Scientist: What is the starting design, and how does it sit on maleylacetoacetate isomerase?

The target sequence is: MTKLILYSYWRSSCSWRVRTVLAWKGIDYEYKAVNLIRDGGEQHKEEFLRVNPMGQIPALALPSGEILAESISIMEYLEETHPDKRLMPEDPIKRAKMRQICETITAGIQPLQNLRVINAFPENERAAWCKSVIERGFQALEKTLEETAGKFCIGDDVTLADCCLVPQVYNGRMRFGVDVNKFPNIFRIDAALAELPPFQQAHPDNQPDRP

The starting minibinder, 94 residues long, is: GFNVFEHLEDAFGYYPAEQAAEVLAQRLAEADPAFRASPEDLAFAEEVFASLKARVRAGESPEEVALEGQREFRRRFGDRFSPEERRRLFGPPQ

In silico complex, binder last:
Amino acid sequence: MTKLILYSYWRSSCSWRVRTVLAWKGIDYEYKAVNLIRDGGEQHKEEFLRVNPMGQIPALALPSGEILAESISIMEYLEETHPDKRLMPEDPIKRAKMRQICETITAGIQPLQNLRVINAFPENERAAWCKSVIERGFQALEKTLEETAGKFCIGDDVTLADCCLVPQVYNGRMRFGVDVNKFPNIFRIDAALAELPPFQQAHPDNQPDRP
Amino acid sequence: GFNVFEHLEDAFGYYPAEQAAEVLAQRLAEADPAFRASPEDLAFAEEVFASLKARVRAGESPEEVALEGQREFRRRFGDRFSPEERRRLFGPPQ
Repeated sequence: MTKLILYSYWRSSCSWRVRTVLAWKGIDYEYKAVNLIRDGGEQHKEEFLRVNPMGQIPALALPSGEILAESISIMEYLEETHPDKRLMPEDPIKRAKMRQICETITAGIQPLQNLRVINAFPENERAAWCKSVIERGFQALEKTLEETAGKFCIGDDVTLADCCLVPQVYNGRMRFGVDVNKFPNIFRIDAALAELPPFQQAHPDNQPDRP
Repeated sequence: GFNVFEHLEDAFGYYPAEQAAEVLAQRLAEADPAFRASPEDLAFAEEVFASLKARVRAGESPEEVALEGQREFRRRFGDRFSPEERRRLFGPPQ
């Protein structure tokens, strides 16, 4: 293997985070699609379970043959191995706040929308559950952003927090009808990031597996 | 912006057919305040969502089923929107 391979789905929130870091840093990679709805979800097939036992994307295959899983772990690996175009603040306090925002999204909001979680609900309650989870999470994030935000989540430089935010805003707005007017800092930052070419490149509409 | 193809994909996992139809009508009305779904429009949409969801459960490709659904909704509703809105909501002309 001579370059990175990203196992991704075009509409996957978590895969989108990693695509954004790759695009931001100009890192070349092979895109391998894992369709989350085909045949009950390709992430459950034996061949993918050998890549990631949790049956989740993203997964990053290294040239060495090593496989990395979990979007935050992958993103921090890329930050450490490709230090140009930094996505972390130098200041330790700002860096901790960046990670706080990342974890609020990746641990506190997005996982509660996973099909495995929502399948425990009657079908007619699933979308409302997802919407409420996102709304409560965005309420908390707005308070954090009042303290931390400049142009973006942490001051005026793009960080990993921005890479986590954009896919979550998409899920809220596009999948579940979250009203953008309720969360003015979040949607202002999202709009600003949408103007940046790496965020455009990472957008689901621009992925090879977009139908 | 809101796109019918993406809503079809979401309907496969997150919405029963009746709710998917209601959301579709709401999002189309948000796109153009002159749009109004009749009871017949809602019944049509619910039947389409129910049929497409059953086909996906039976093993048909969700991408192909969603594209067919997008075309079907474009045929039913597309002429009620400006050419710009029609492209955004239902994709490029088929």

Colleague: The structures and binding outcomes here are all computed, with no measurements behind them. On binder helix 1, Phe5 rests against target Trp10, Arg210 and Pro211, Asp10 forms salt bridges with target Arg11 and Arg175, and Tyr14 lies among target Leu115, Ile118, Cys130 and Phe176. The following loop and helices 2 to 4 add further contacts. Each mutant is built on the best design so far, which we call the reference.

Scientist: In the binder, do alanine 11 to asparagine and proline 62 to tryptophan leave binding increased, decreased or unchanged?

Colleague: Greatly decreased, in the prediction. Binder position 11, in helix 1, has no lasting target contact either way, and Trp62 in helix 4 touches target Ile37 as proline does. Binder Phe5 loses target Trp10, but other contacts appear, so the interface doesn't readily explain the drop.

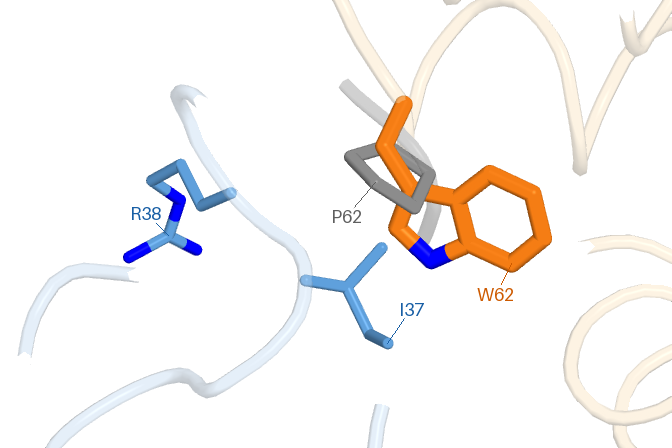
Proline 62 to tryptophan near target Ile37 and Arg38, with the old side chain gray, the new one orange and target residues blue. Throughout, dashed lines are the polar contacts of just the one model drawn; the text goes by what most predictions agree on, which may be fewer bonds.

Scientist: Is tyrosine 15 to glutamate with glutamine 19 to isoleucine better than the reference, worse or the same?

Colleague: Predicted to be far worse. Binder Tyr15, in the loop, and Gln19, in helix 2, hydrogen-bond to the target backbone at Arg175 and Asn124 respectively. Neither replacement side chain can ordinarily donate such a bond, which may matter, but the mutant has no reliable pose to inspect.

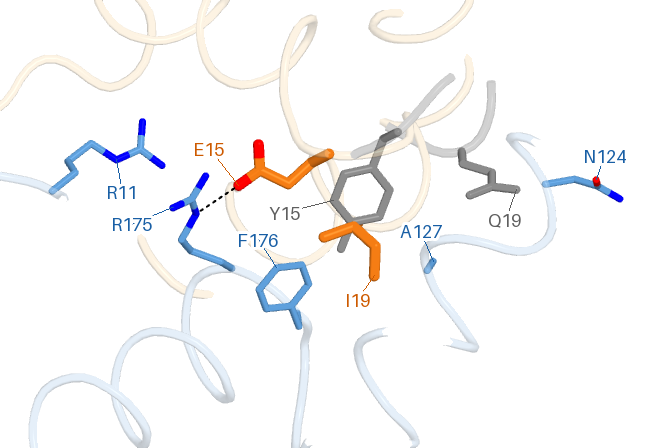
Tyrosine 15 to glutamate and glutamine 19 to isoleucine, with target Asn124, Ala127 and Arg175.

Scientist: Would glycine 13 to isoleucine with serine 61 to aspartate be a gain or a loss?

Colleague: A predicted gain, making this the reference. Both original residues only graze the target. Now binder Ile13 hydrogen-bonds through its backbone to target Arg126, and Asp61, in a loop, pairs its negative charge with target Arg38. Either mutation could be responsible. Meanwhile, binder Tyr14 gives up target Leu115 and a hydrogen bond to the target backbone at Gln113.

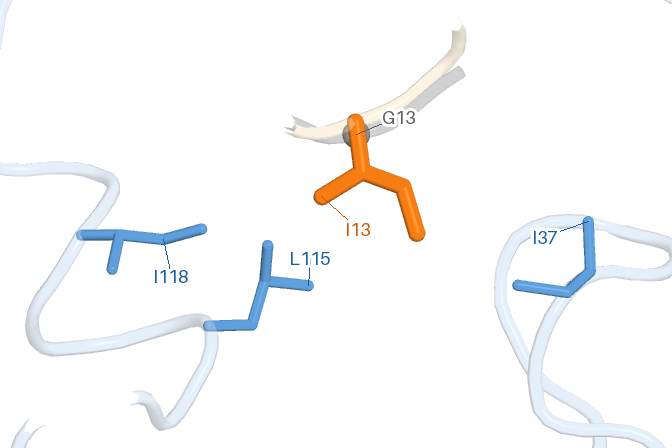
Glycine 13 to isoleucine, with target Ile37, Leu115 and Ile118.

Scientist: Rank tyrosine 15 to tryptophan plus serine 82 to asparagine against the reference. Which binds more strongly?

Colleague: The reference, by a wide computed margin. The mutant cannot be placed with confidence. Binder Ser82, in a loop, makes no stable target contact, so I suspect the larger ring fits poorly where Tyr15 meets target Ala127 and Arg175, though neither mutation is tested alone.

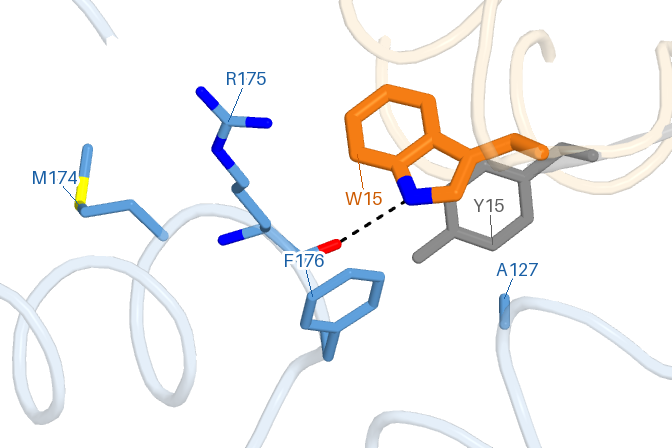
Tyrosine 15 to tryptophan, with target Ala127, Arg175 and Phe176.

Scientist: How would you classify glutamate 6 to tryptophan with aspartate 10 to lysine?

Colleague: As sharply decreasing predicted binding, with no dependable pose. In the reference, binder Glu6 touches target Arg11 and hydrogen-bonds to target Tyr170, while Asp10 pairs with target arginines. Removing both acids probably spoils the charge match.

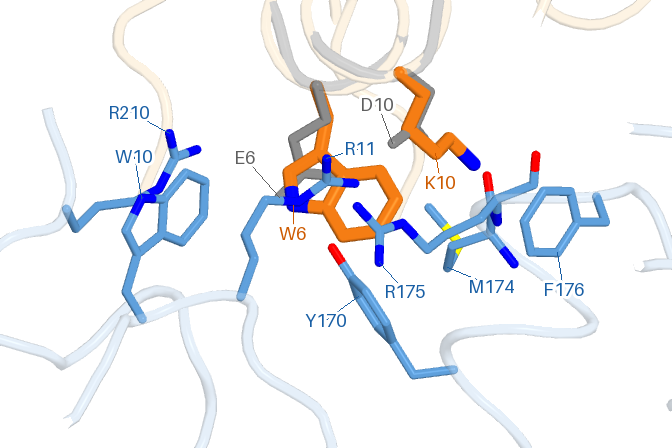
Glutamate 6 to tryptophan and aspartate 10 to lysine, laid onto the reference pose near target Arg11, Tyr170 and Arg175.

Scientist: Is aspartate 10 to lysine alone better, worse or the same?

Colleague: Far worse in the prediction, again without a trustworthy pose, so this mutation suffices to do harm. Lysine would bring a positive charge to target Arg11 and Arg175, probably turning attraction into repulsion.

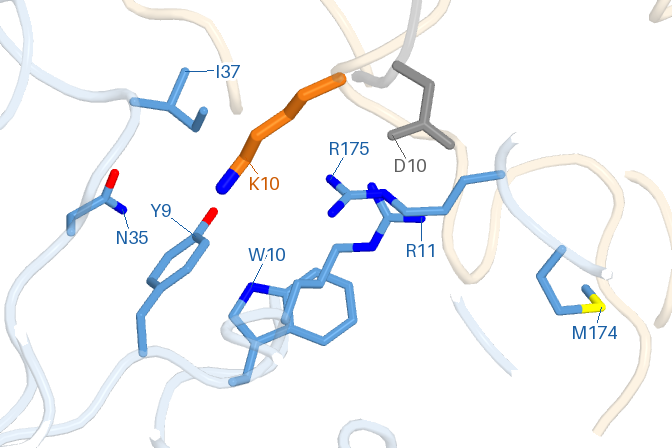
Aspartate 10 to lysine, laid onto the reference pose near target Arg11 and Arg175.

Scientist: Is tyrosine 14 to phenylalanine with tyrosine 15 to proline a gain or a loss?

Colleague: A large predicted loss, and the placement is uncertain. Phenylalanine keeps the ring that meets target Ile118, Cys130 and Phe176. Proline removes binder Tyr15's ring and hydroxyl and constrains the loop, making it the likelier cause, but the effects aren't separated.

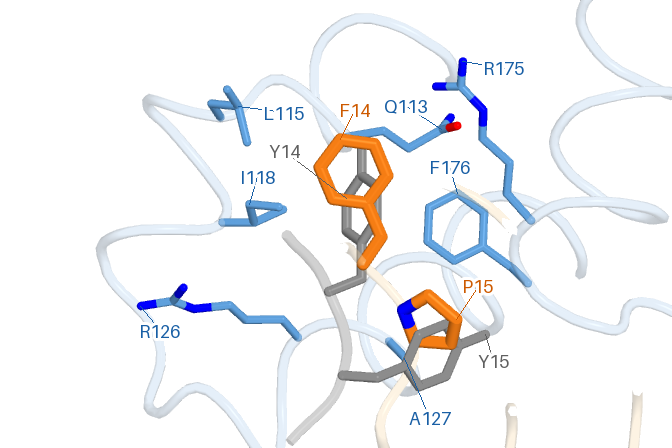
Tyrosine 14 to phenylalanine and tyrosine 15 to proline, with target Ile118, Ala127, Arg175 and Phe176.

Scientist: Which binds more strongly, tyrosine 14 to isoleucine or the reference?

Colleague: The reference is expected to, by far. No convincing pose emerges for the mutant. Isoleucine is hydrophobic, but its short, branched shape probably cannot replace a broad ring against target Ile118, Cys130 and Phe176.

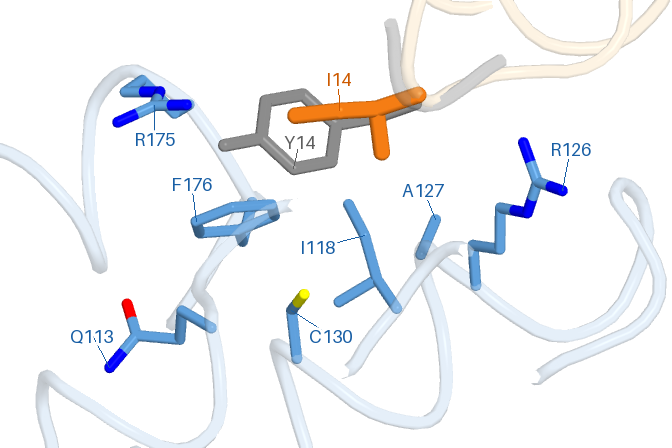
Tyrosine 14 to isoleucine, with target Ile118, Cys130 and Phe176.

Scientist: What effect do phenylalanine 5 to leucine and tyrosine 14 to glutamine have on binding?

Colleague: A steep computed decrease, with the pose unresolved. The binder loses the ring lying against target Trp10 and Pro211 and the ring beside target Phe176. Reduced nonpolar packing at either site could contribute.

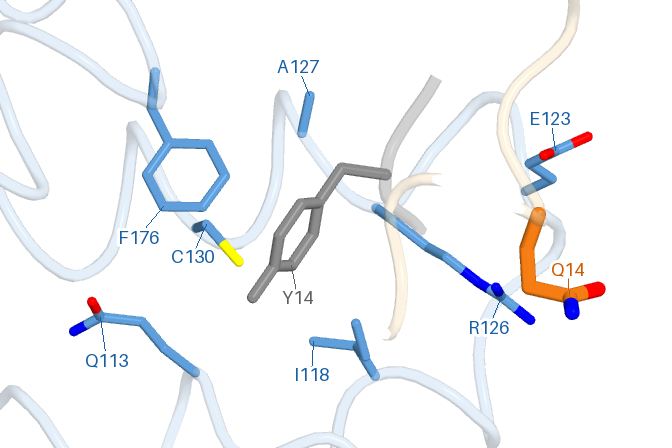
Tyrosine 14 to glutamine, laid onto the reference pose near target Ile118, Cys130 and Phe176.

Scientist: Is arginine 27 to leucine with aspartate 61 to tryptophan better, worse or the same?

Colleague: Much worse, as modelled. Binder position 27, in helix 2, loses its glancing contact with target Arg173 and Met174. Trp61 leans on target Asn35 and Arg38 but cannot form aspartate's salt bridge. Binder Glu63 also loses its bridge to Arg38, and binder Glu6 and Ile13 lose hydrogen bonds. The added bulk apparently doesn't compensate.

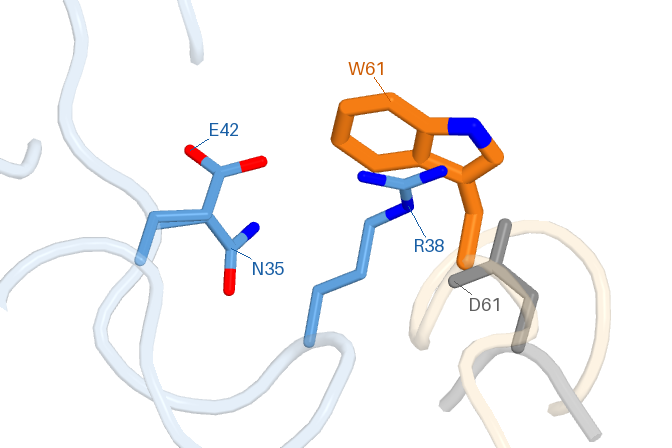
Aspartate 61 to tryptophan, with target Asn35, Arg38 and Glu42.

Scientist: Would glutamate 6 to tyrosine with tyrosine 14 to isoleucine be a gain or a loss?

Colleague: A heavy predicted loss, although this mutant has a pose. Binder Tyr6 lies against target Trp10 and Arg11, without glutamate's hydrogen bond to target Tyr170. Binder Ile14 touches target Arg126, Ala127 and Phe176 but misses Ile118 and Cys130, consistent with isoleucine filling that site poorly.

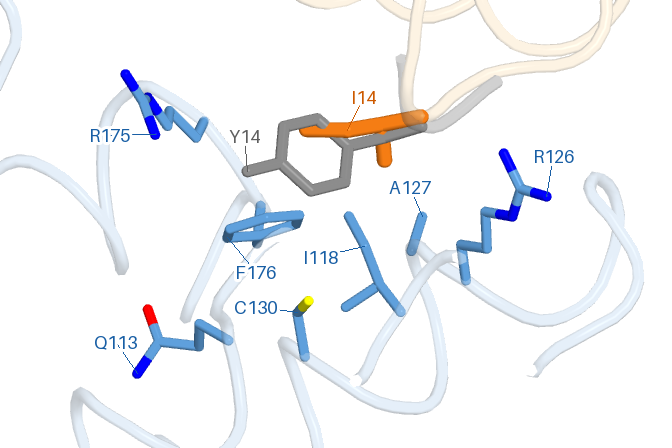
Tyrosine 14 to isoleucine, with target Ile118, Arg126, Ala127 and Phe176.

Scientist: How does valine 48 to leucine rank against the reference?

Colleague: The reference is predicted to bind far more strongly. Neither side chain, in helix 3, steadily touches the target, yet binder Phe5 loses target Trp10 and Pro211, and binder Glu6 stops packing against target Arg11. Perhaps the larger residue shifts helix 1 indirectly.

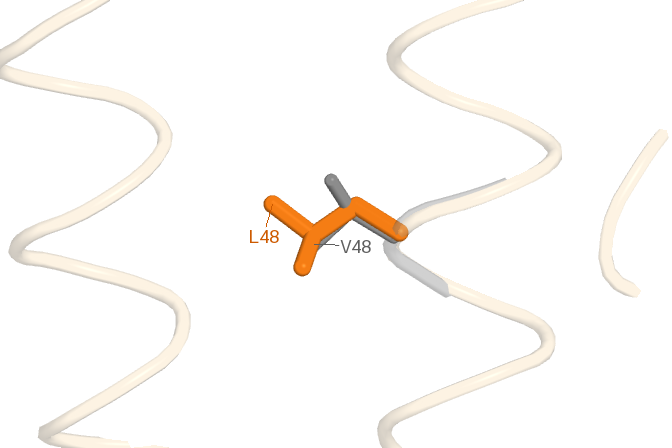
Valine 48 to leucine, with no target residue close enough to draw.

Scientist: Does glutamate 6 to aspartate increase binding, decrease it or leave it unchanged?

Colleague: It increases predicted binding, and the mutant becomes the reference. Binder Asp6 lacks the bond to target Tyr170 but gains a salt bridge with target Arg210 and a hydrogen bond from its own backbone to target Arg11. The shorter acid seems to fit better, even though target Asp205 remains close, binder Phe5 loses target Trp10, and binder Glu9 loses its bridge to Arg11.

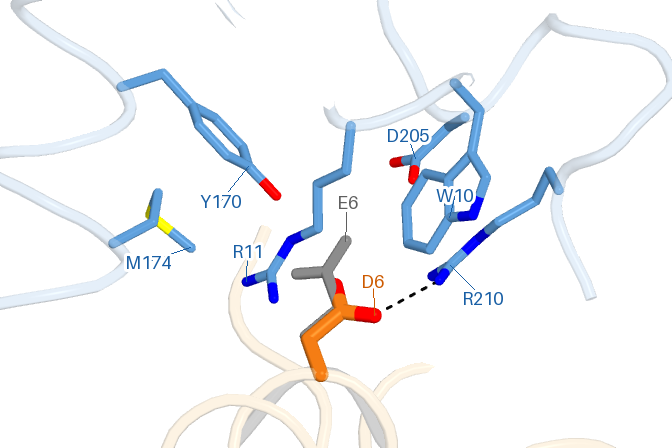
Glutamate 6 to aspartate, with target Arg11, Tyr170, Asp205 and Arg210.

Scientist: Is proline 16 to threonine with glutamate 63 to threonine better, worse or the same?

Colleague: Better in the prediction, so both carry forward. Binder Thr16, in the loop, keeps proline's contacts with target Glu123 and Asn124. Thr63, in helix 4, stays against target Pro211 but gives up the salt bridge with target Arg38. Binder Gln19 gains packing against Asn124, though these contacts don't fully explain the improvement.

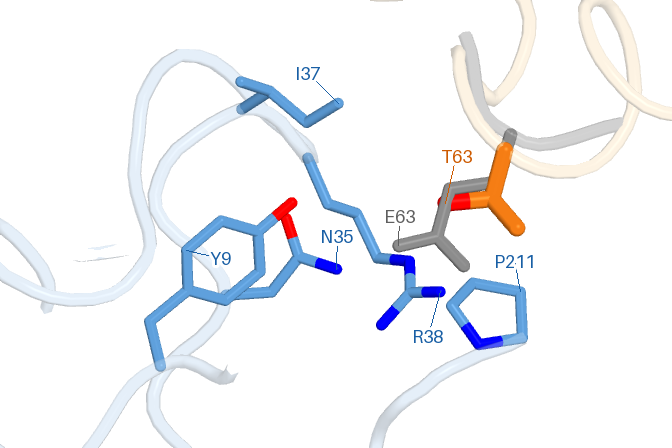
Glutamate 63 to threonine, with target Asn35, Arg38 and Pro211.

Scientist: Would glutamine 19 to histidine with lysine 53 to arginine be a gain or a loss?

Colleague: A large computed loss, leaving no reliable pose. Binder Gln19 bonds to the target backbone at Asn124, and Lys53, in helix 3, pairs with target Glu123. Arginine keeps the charge and histidine can still hydrogen-bond, so geometry may matter at either position.

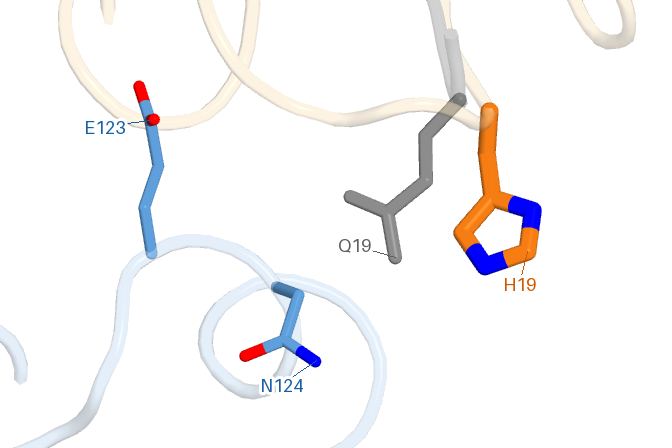
Glutamine 19 to histidine, laid onto the reference pose near target Glu123 and Asn124.

Scientist: Which design ranks highest overall?

Colleague: The one combining glutamate 6 to aspartate, glycine 13 to isoleucine, proline 16 to threonine, serine 61 to aspartate and glutamate 63 to threonine. It has a confidently modelled interface and is predicted to bind far better than the start.

Its sequence is: GFNVFDHLEDAFIYYTAEQAAEVLAQRLAEADPAFRASPEDLAFAEEVFASLKARVRAGEDPTEVALEGQREFRRRFGDRFSPEERRRLFGPPQ

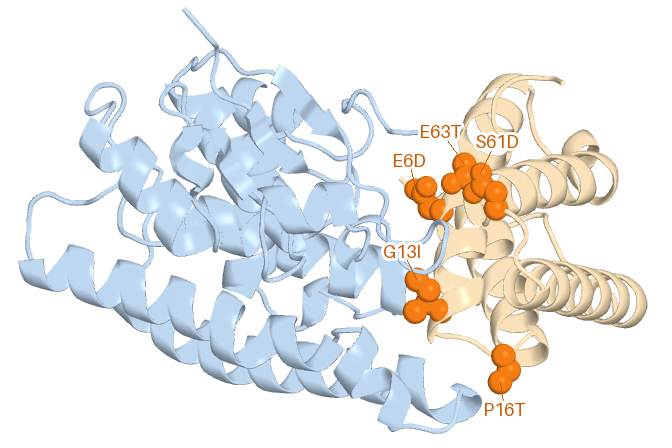
The whole final complex, with the target pale blue, the binder pale orange and side chains that differ from the start as orange spheres.

Scientist: So what does this target want from a binder?

Colleague: The predictions favor acids facing its arginines and an aromatic ring on its hydrophobic patch. The clearest cases are binder Asp6 by target Arg210, Asp10 by target Arg11 and Arg175, and Tyr14 against target Ile118, Cys130 and Phe176. With evidence only from paired mutations, they also favor the binder's acidic Asp61, aromatic Phe5 and Tyr15, hydrogen-bonding Gln19 and positive Lys53, along with Ile13, Thr16 and Thr63. They argue against a positive charge at binder position 10, a smaller nonaromatic residue at 14, and extra bulk at 48, even though that position has no steady contact with the target.